An arginine jutting from a helix of the target, small ribosomal subunit protein bS20 from Rhodopseudomonas palustris, met a cluster of aspartates on the starting binder. Around it lay more arginines and lysines, and beside these a small nonpolar patch.

The target sequence: MANTTSAKKATRKIARRTIVNKSRRTQMRGAVRTVEEAIAKGDRDAAVKAMTRCEPELMQAAQRNIIHRNAASRKVSRLTQKIAKLAK

The starting design, a 64-residue minibinder: SPDEEEKRRRLRRGLRLLFRVMRERGLSASDVDLADAIDALADMIADGGEPDEDFAASVVILSA

Folding the sequences together gives this model.
């Protein structure tokens, strides 16, 4: 129960960090979704353009411990392979 | 071969972890791109790793 000054401070820090992490996750997911939507449409040019933003967003999410670094790097690789298979 | 059997074992364990994380978060099969999630597990295993709960949680975040 958060009924001491130290406990109340810790509770506020956790809540603020939770809000920031949710925002960072939503930003990363948005960038990924843009690439995936372009791939689904078969639009290679749009997918390549979207990927230039998406890759840094995935790496930043890994640096911020929102996702595991290996999960981020593998997602970049899978998206790149899917884009490479699209017809020009 | 013994290496292929081990990779299958790791994949089965990884899948159990994935579905456990999904259940804990109230996500159904329709909420997650399962093909992408399975590919993520397979990639980890191909690199010689073994999926754990933290990795499975990341995969759910990326695929949801």
């Amino acid at each position: 129960m958060a009924n001491t000054t130290s406990a109340k401070k810790a509770t506020r820090k956790i809540a603020r960090r939770t809000i920031v992490n949710k925002s960072r996750r939503t930003q990363m997911r948005g960038a990924v979704r843009t690439v995936e939507e372009a791939i689904a449409k078969g639009d290679r040019d749009a997918a390549v353009k979207a990927m230039t933003r998406c890759e840094p967003e995935l790496m930043q999410a890994a640096q911020r411990n929102i996702i595991h670094r290996n999960a981020a790097s593998r997602k970049v690789s899978r998206l790149t392979q899917k884009i490479a298979k699209l017809a020009k | 071969s013994p290496d292929e059997e081990e990779k299958r074992r790791r994949l089965r364990r990884g899948l159990r972890l994935l579905f456990r994380v999904m259940r804990e978060r109230g996500l159904s099969a329709s909420d997650v791109d399962l093909a992408d999630a399975i590919d993520a597990l397979a990639d980890m295993i191909a690199d010689g790793g073994e999926p754990d709960e933290d990795f499975a949680a990341s995969v759910v975040i990326l695929s949801a």

That arginine was Arg78. The binder's second helix presented Asp36, Asp39, Asp43 and Asp47 to the target's Arg74, Lys75 and Arg78. Its third helix laid Phe55, Ser58, Ile61 and Leu62 across the neighbouring surface, which included the target's Met28, Ile67 and Ala71.

All structures and outcomes here were computed, not measured, with each effect judged by comparing predicted interfaces. Each trial made replacements in the parent, meaning the best design up to that point.

## Trial 1: Asp47Gln and Leu62Val

Together, Asp47Gln and Leu62Val left the binder's predicted hold neither tighter nor looser. Gln47 gave up the salt bridge to the target's Arg74, and the shorter Val62 kept target Met28, Ile67 and Lys75 but lost Ala71 and Arg29. Binder Ala64 also let go of Arg29. New salt bridges from binder Asp36 and Asp39 to Arg74 and Arg78, respectively, may have compensated. The parent stayed.

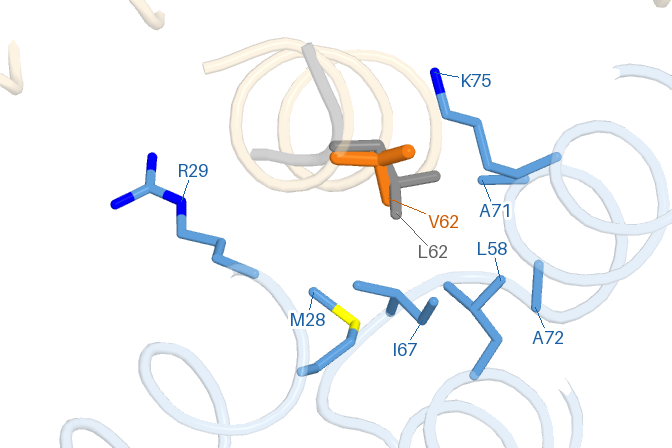
Leu62Val, with the old side chain gray, the new one orange, and target residues including Met28, Ile67 and Lys75 blue. The close-ups each come from a single predicted structure, whose polar contacts are dashed; the text follows the consensus of the predictions, so the two can differ.

## Trial 2: Asp39Tyr and Leu62Tyr

Next to the parent, the variant with Asp39Tyr and Leu62Tyr was predicted to bind worse. Asp39 had rested against the target's Arg78, and Leu62 on the nonpolar patch. The variant could not be placed reliably, so its contacts were unknown. A bulky ring may have crowded either site, but neither replacement could be blamed alone.

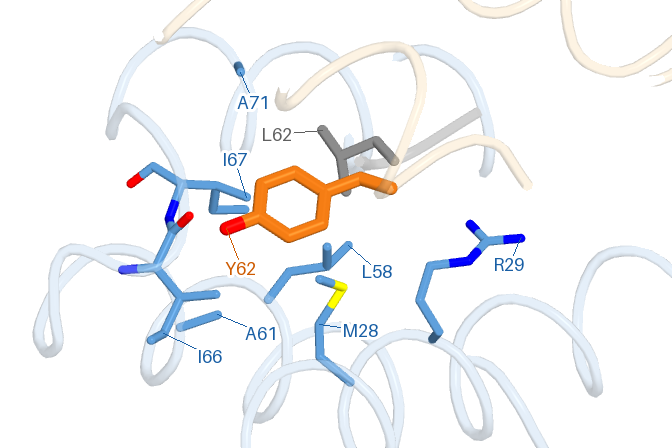
Leu62Tyr laid onto the parent's pose, near target Met28, Ile67 and Ala71.

## Trial 3: Leu62Glu

For this binder, Leu62Glu greatly hindered predicted binding. The leucine had nestled among the target's Met28, Ile67, Ala71 and Lys75, and with glutamate no trustworthy arrangement emerged. Burying a carboxylate strips away its water, a cost that probably outweighed any attraction to this basic target.

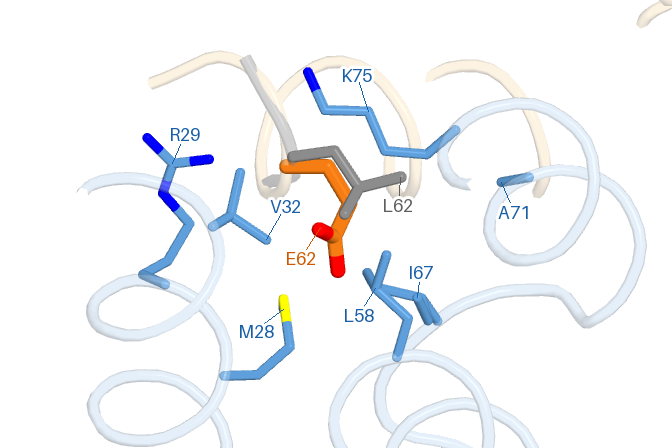
Leu62Glu superimposed on the parent's pose, among target Met28, Ile67, Ala71 and Lys75.

## Trial 4: Ile61Val

The replacement Ile61Val made the modelled hold looser. Near the end of the third helix, Ile61 had leaned on the target's Arg25 and Ile67, whereas the valine variant's position was uncertain. Valine is similarly branched but a carbon smaller, so it may have lost reach while offering nothing in exchange.

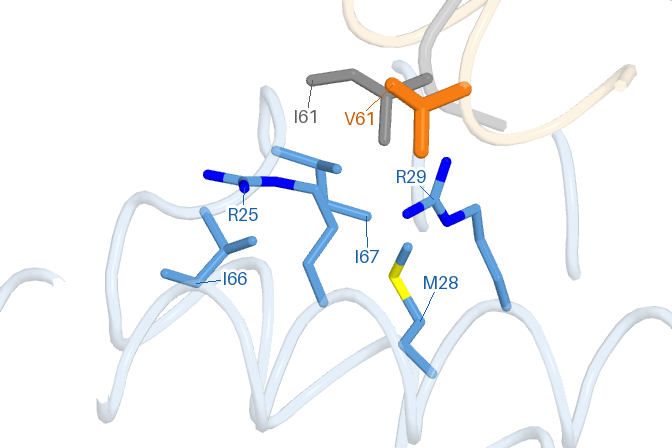
Ile61Val beside target Arg25, Arg29 and Ile67.

## Trial 5: Asp39Gln and Ile61Asp

The variant carrying Asp39Gln and Ile61Asp was expected to bind about as well as the parent. Asp61 traded nonpolar packing for a salt bridge with target Arg25 and contact with Arg29, including a backbone hydrogen bond. Gln39 lay against target Arg74 instead of Arg78. The whole binder shifted and its second helix exchanged several salt bridges, so gains and losses may have cancelled. Neither replacement was kept.

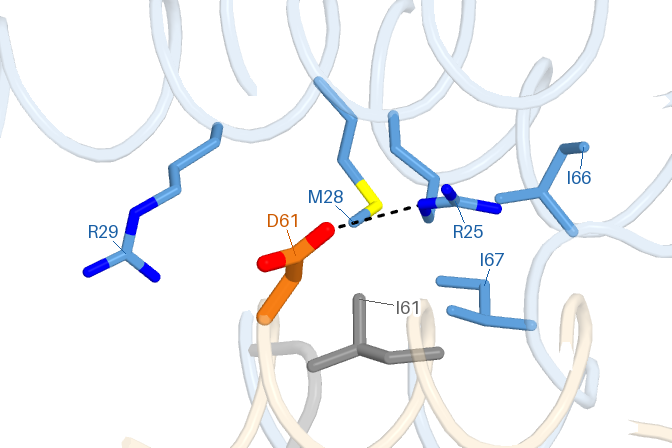
Ile61Asp with target Arg25, Met28, Arg29 and Ile67.

## Trial 6: Met44Ala and Gly49Glu

Met44Ala and Gly49Glu together helped predicted binding. In the loop after the second helix, Gly49 had made no lasting contact, but Glu49 formed a salt bridge with the target's Arg74, against which binder Asp47 now also packed. Position 44 went from grazing target Asn70 to grazing Arg74. The new charge pair was a plausible contributor, though removing the methionine could also have mattered. Both replacements passed into the new parent.

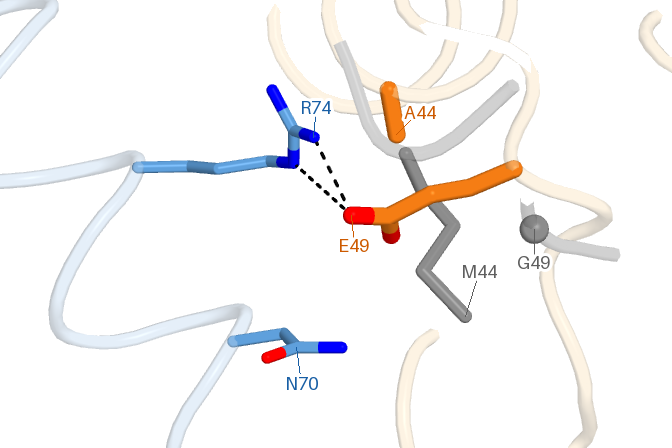
Gly49Glu and Met44Ala near target Asn70 and Arg74.

## Trial 7: Ser58Leu

With Ser58Leu, the computed hold became far looser. The small serine in the third helix had touched the target's Ile67 and hydrogen-bonded to the backbone of His68. No dependable complex was found for leucine, which lacks a hydroxyl and was probably too large to sit so near the target's main chain.

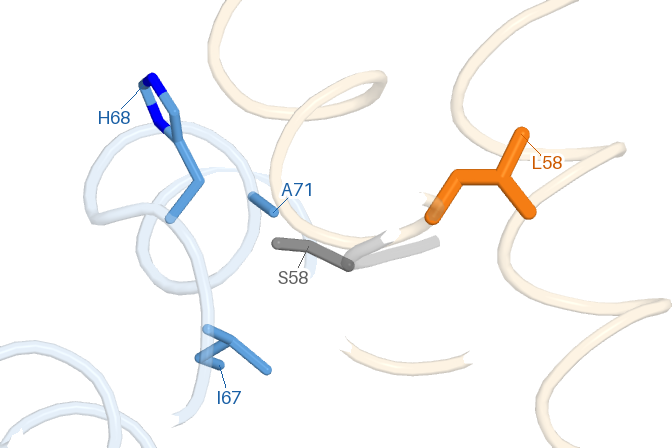
Ser58Leu laid onto the parent's pose, beside target Ile67, His68 and Ala71.

## Trial 8: Asp54Gln

Compared with the parent, the Asp54Gln variant was predicted to bind about equally well. Both side chains only brushed the target's His68, although binder Ser58 gained contact with that histidine. The charge at this peripheral third-helix position seemed to matter little, and the parent was retained.

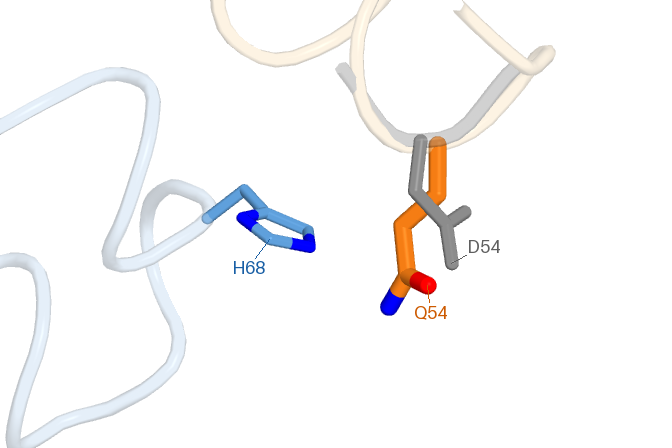
Asp54Gln next to target His68.

## Trial 9: Glu49Tyr

Glu49Tyr severely hindered modelled binding. It removed the loop's salt bridge to the target's Arg74, and the variant had no well-defined placement. The missing charge need not have been the cause, since a large ring might simply have fitted poorly between the loop and the target.

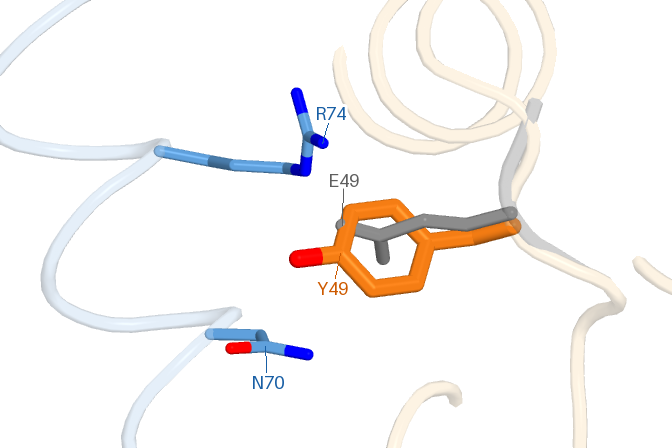
Glu49Tyr overlaid on the parent's pose, near target Asn70 and Arg74.

## Trial 10: Asp36Glu

The replacement Asp36Glu made the predicted hold far tighter. The binder's Asp36 had paired with target Lys75 and Arg78, but lay close to a like charge, the target's own Glu36. Glutamate kept both salt bridges and reached target Lys82 as well, while binder Asp39 gained a backbone hydrogen bond to Arg78. One extra methylene apparently carried the charge toward another partner and eased the repulsion. This variant became the parent.

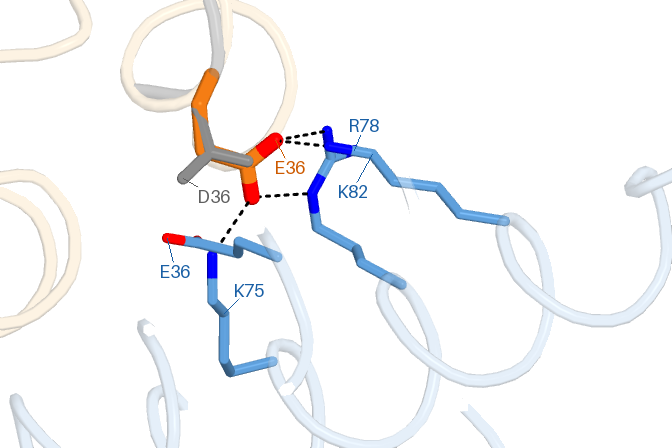
Binder Asp36Glu with the target's Glu36, Lys75, Arg78 and Lys82.

## Trial 11: Leu62Gln

Against the new parent, the Leu62Gln variant was computed to bind far worse. Leucine had covered the target's Met28, Ile67 and Ala71, while the glutamine variant settled into no credible pose. Because glutamine is uncharged, this result suggested that polarity was enough to explain the earlier loss with glutamate.

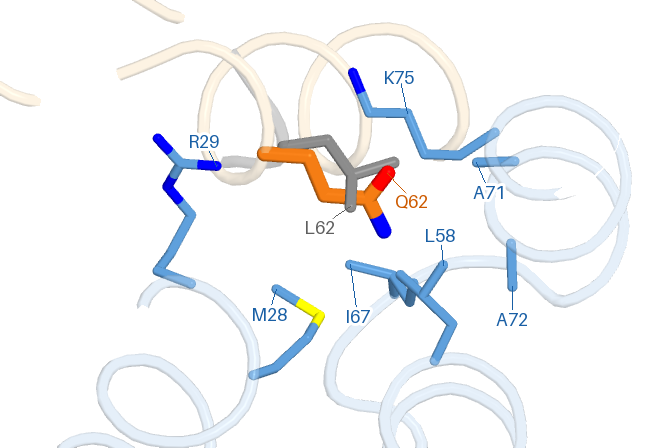
Leu62Gln laid onto the parent's pose, among target Met28, Ile67, Ala71 and Lys75.

## Trial 12: Glu36Ala

In the binder, Glu36Ala strongly hindered predicted binding. A methyl group could make none of glutamate's salt bridges to the target's Lys75, Arg78 and Lys82, and the binding geometry became uncertain. Read alongside the aspartate comparison, this implied that both charge and length counted here.

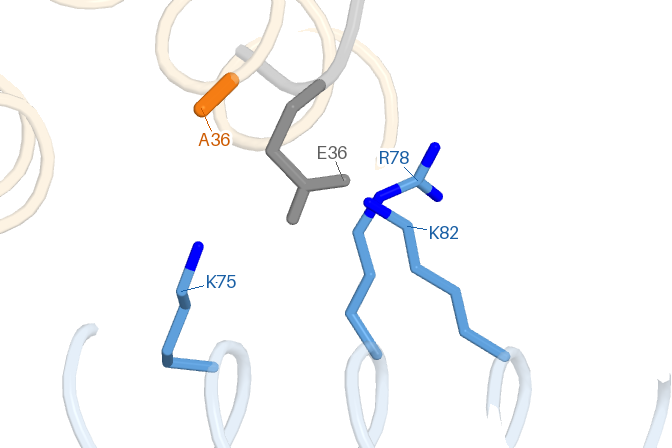
Binder Glu36Ala facing target Lys75, Arg78 and Lys82.

## Trial 13: Ile61Ala

Ile61Ala left the modelled hold far looser. Isoleucine had reached the target's Arg25 and Ile67, but no contacts could be assigned with confidence for alanine. As with valine, the likely cause was lost packing, without the charge pairing that aspartate had offered in its place.

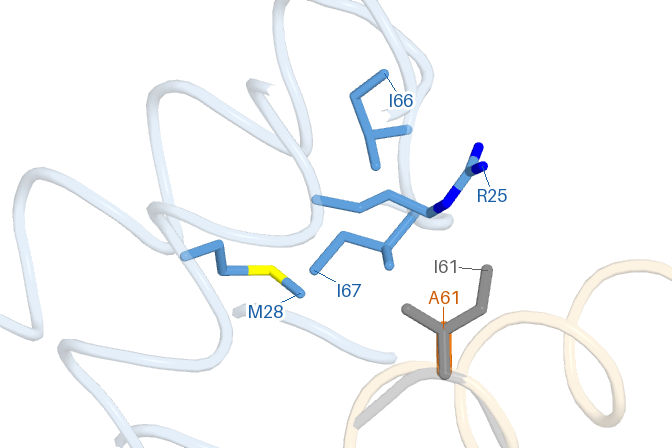
Ile61Ala superimposed on the parent's pose, near target Arg25, Met28 and Ile67.

## Trial 14: Ala64Gly

Next to the parent, the Ala64Gly variant was expected to bind far worse. The binder's last residue had made a backbone hydrogen bond to the target's Arg29, and the variant could not be positioned with any certainty. Glycine can make the same bond, so the contacts did not explain the loss. Its flexibility may have frayed the end of the chain.

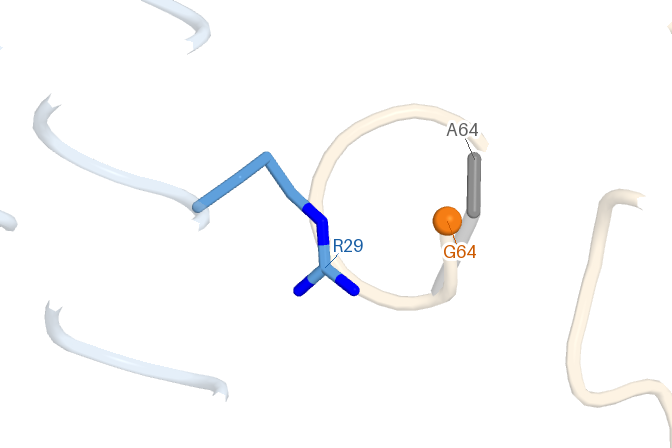
Ala64Gly laid onto the parent's pose, beside target Arg29.

## Trial 15: Glu49Pro

For this binder, Glu49Pro was roughly neutral for predicted binding. Proline lost the salt bridge to the target's Arg74 and found no stable partner. Binder Asp47 stopped packing against Arg74, while Asp43 switched its salt bridge there from Arg78. That switch, or a stiffer loop, may have compensated. The Glu49 bridge thus looked dispensable, pointing to bulk as tyrosine's problem. The parent kept its glutamate.

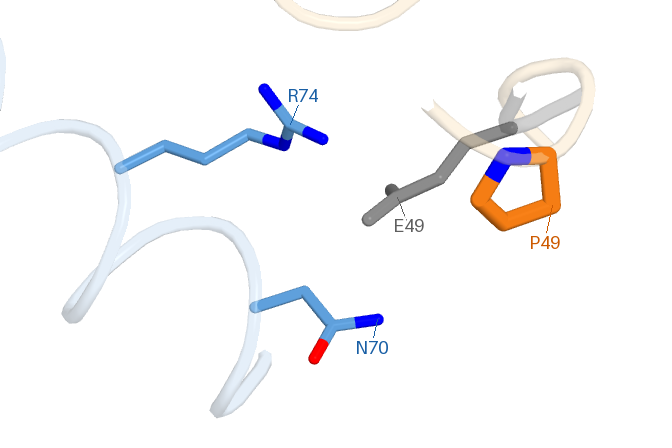
Glu49Pro near target Asn70 and Arg74.

## Trial 16: Ala40Phe

With Ala40Phe, the computed hold grew tighter. In the second helix, Ala40 had scarcely reached the target's Arg78, whereas the ring lay against Ala71, Arg74, Lys75 and Arg78. Arginine and lysine have hydrocarbon stems beneath their charged tips, and covering these probably supplied the gain.

Elsewhere, binder Glu49 gained a hydrogen bond to target Asn70, and Phe55 met target His68. The binder gave up the links from Glu36 to Lys75, from Ile61 to Ile67, and Asp39's backbone bond to Arg78. Phe40 was carried forward.

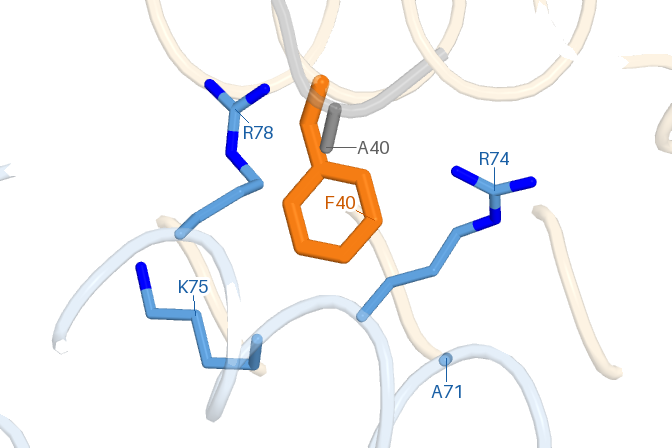
Ala40Phe among target Ala71, Arg74, Lys75 and Arg78.

## Trial 17: Phe40Tyr

Beside its parent, the Phe40Tyr variant was predicted to bind worse. The ring still lay against the target's Arg74, Lys75 and Arg78, but a hydrogen bond to the backbone of Ala71 replaced packing on that residue. The new bond perhaps failed to repay the cost of taking a hydroxyl out of water.

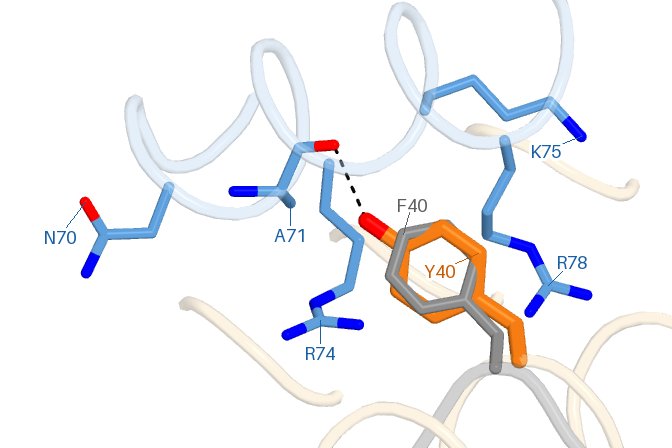
Phe40Tyr with target Asn70, Ala71, Arg74, Lys75 and Arg78.

## The resulting design

The best design overall came from trial 16 and combined Asp36Glu, Ala40Phe, Met44Ala and Gly49Glu. It was predicted to bind far better than the starting design, with a confidently modelled interface.

Its sequence: SPDEEEKRRRLRRGLRLLFRVMRERGLSASDVDLAEAIDFLADAIADGEEPDEDFAASVVILSA

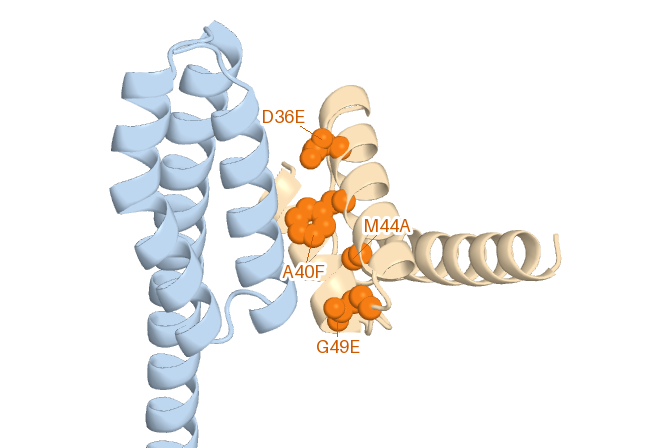
The whole final complex, with the target pale blue, the binder pale orange, and side chains that differ from the start as orange spheres.

## What the target wanted

Along the target's basic helix, the predictions favored acidic side chains surrounding a nonpolar ring. Binder position 36 did best with glutamate, long enough to pair with target Arg78 and Lys82, and position 40 with phenylalanine. In the best design, binder Asp39 and Asp43 also paired with Arg78, and Asp47 and Glu49 with Arg74. Ala44 and Glu49 were favored as a pair, although proline served about as well at 49.

On the third helix, the predictions favored a close fit: a small hydrogen-bonding serine at 58, isoleucine at 61 against target Arg25 and Arg29, and an aliphatic side chain such as leucine at 62 on the nonpolar patch. Aspartate at 61 and valine at 62 were tolerated, but each was tested only with another replacement. Binder Phe55 packed against the target from His68 to Arg74 and was never varied.

The predictions disfavored polar side chains at binder position 62, smaller nonpolar ones at 61, bulky ones at 49 or 58, alanine at 36, a hydroxyl on the ring at 40, and glycine in place of the terminal Ala64.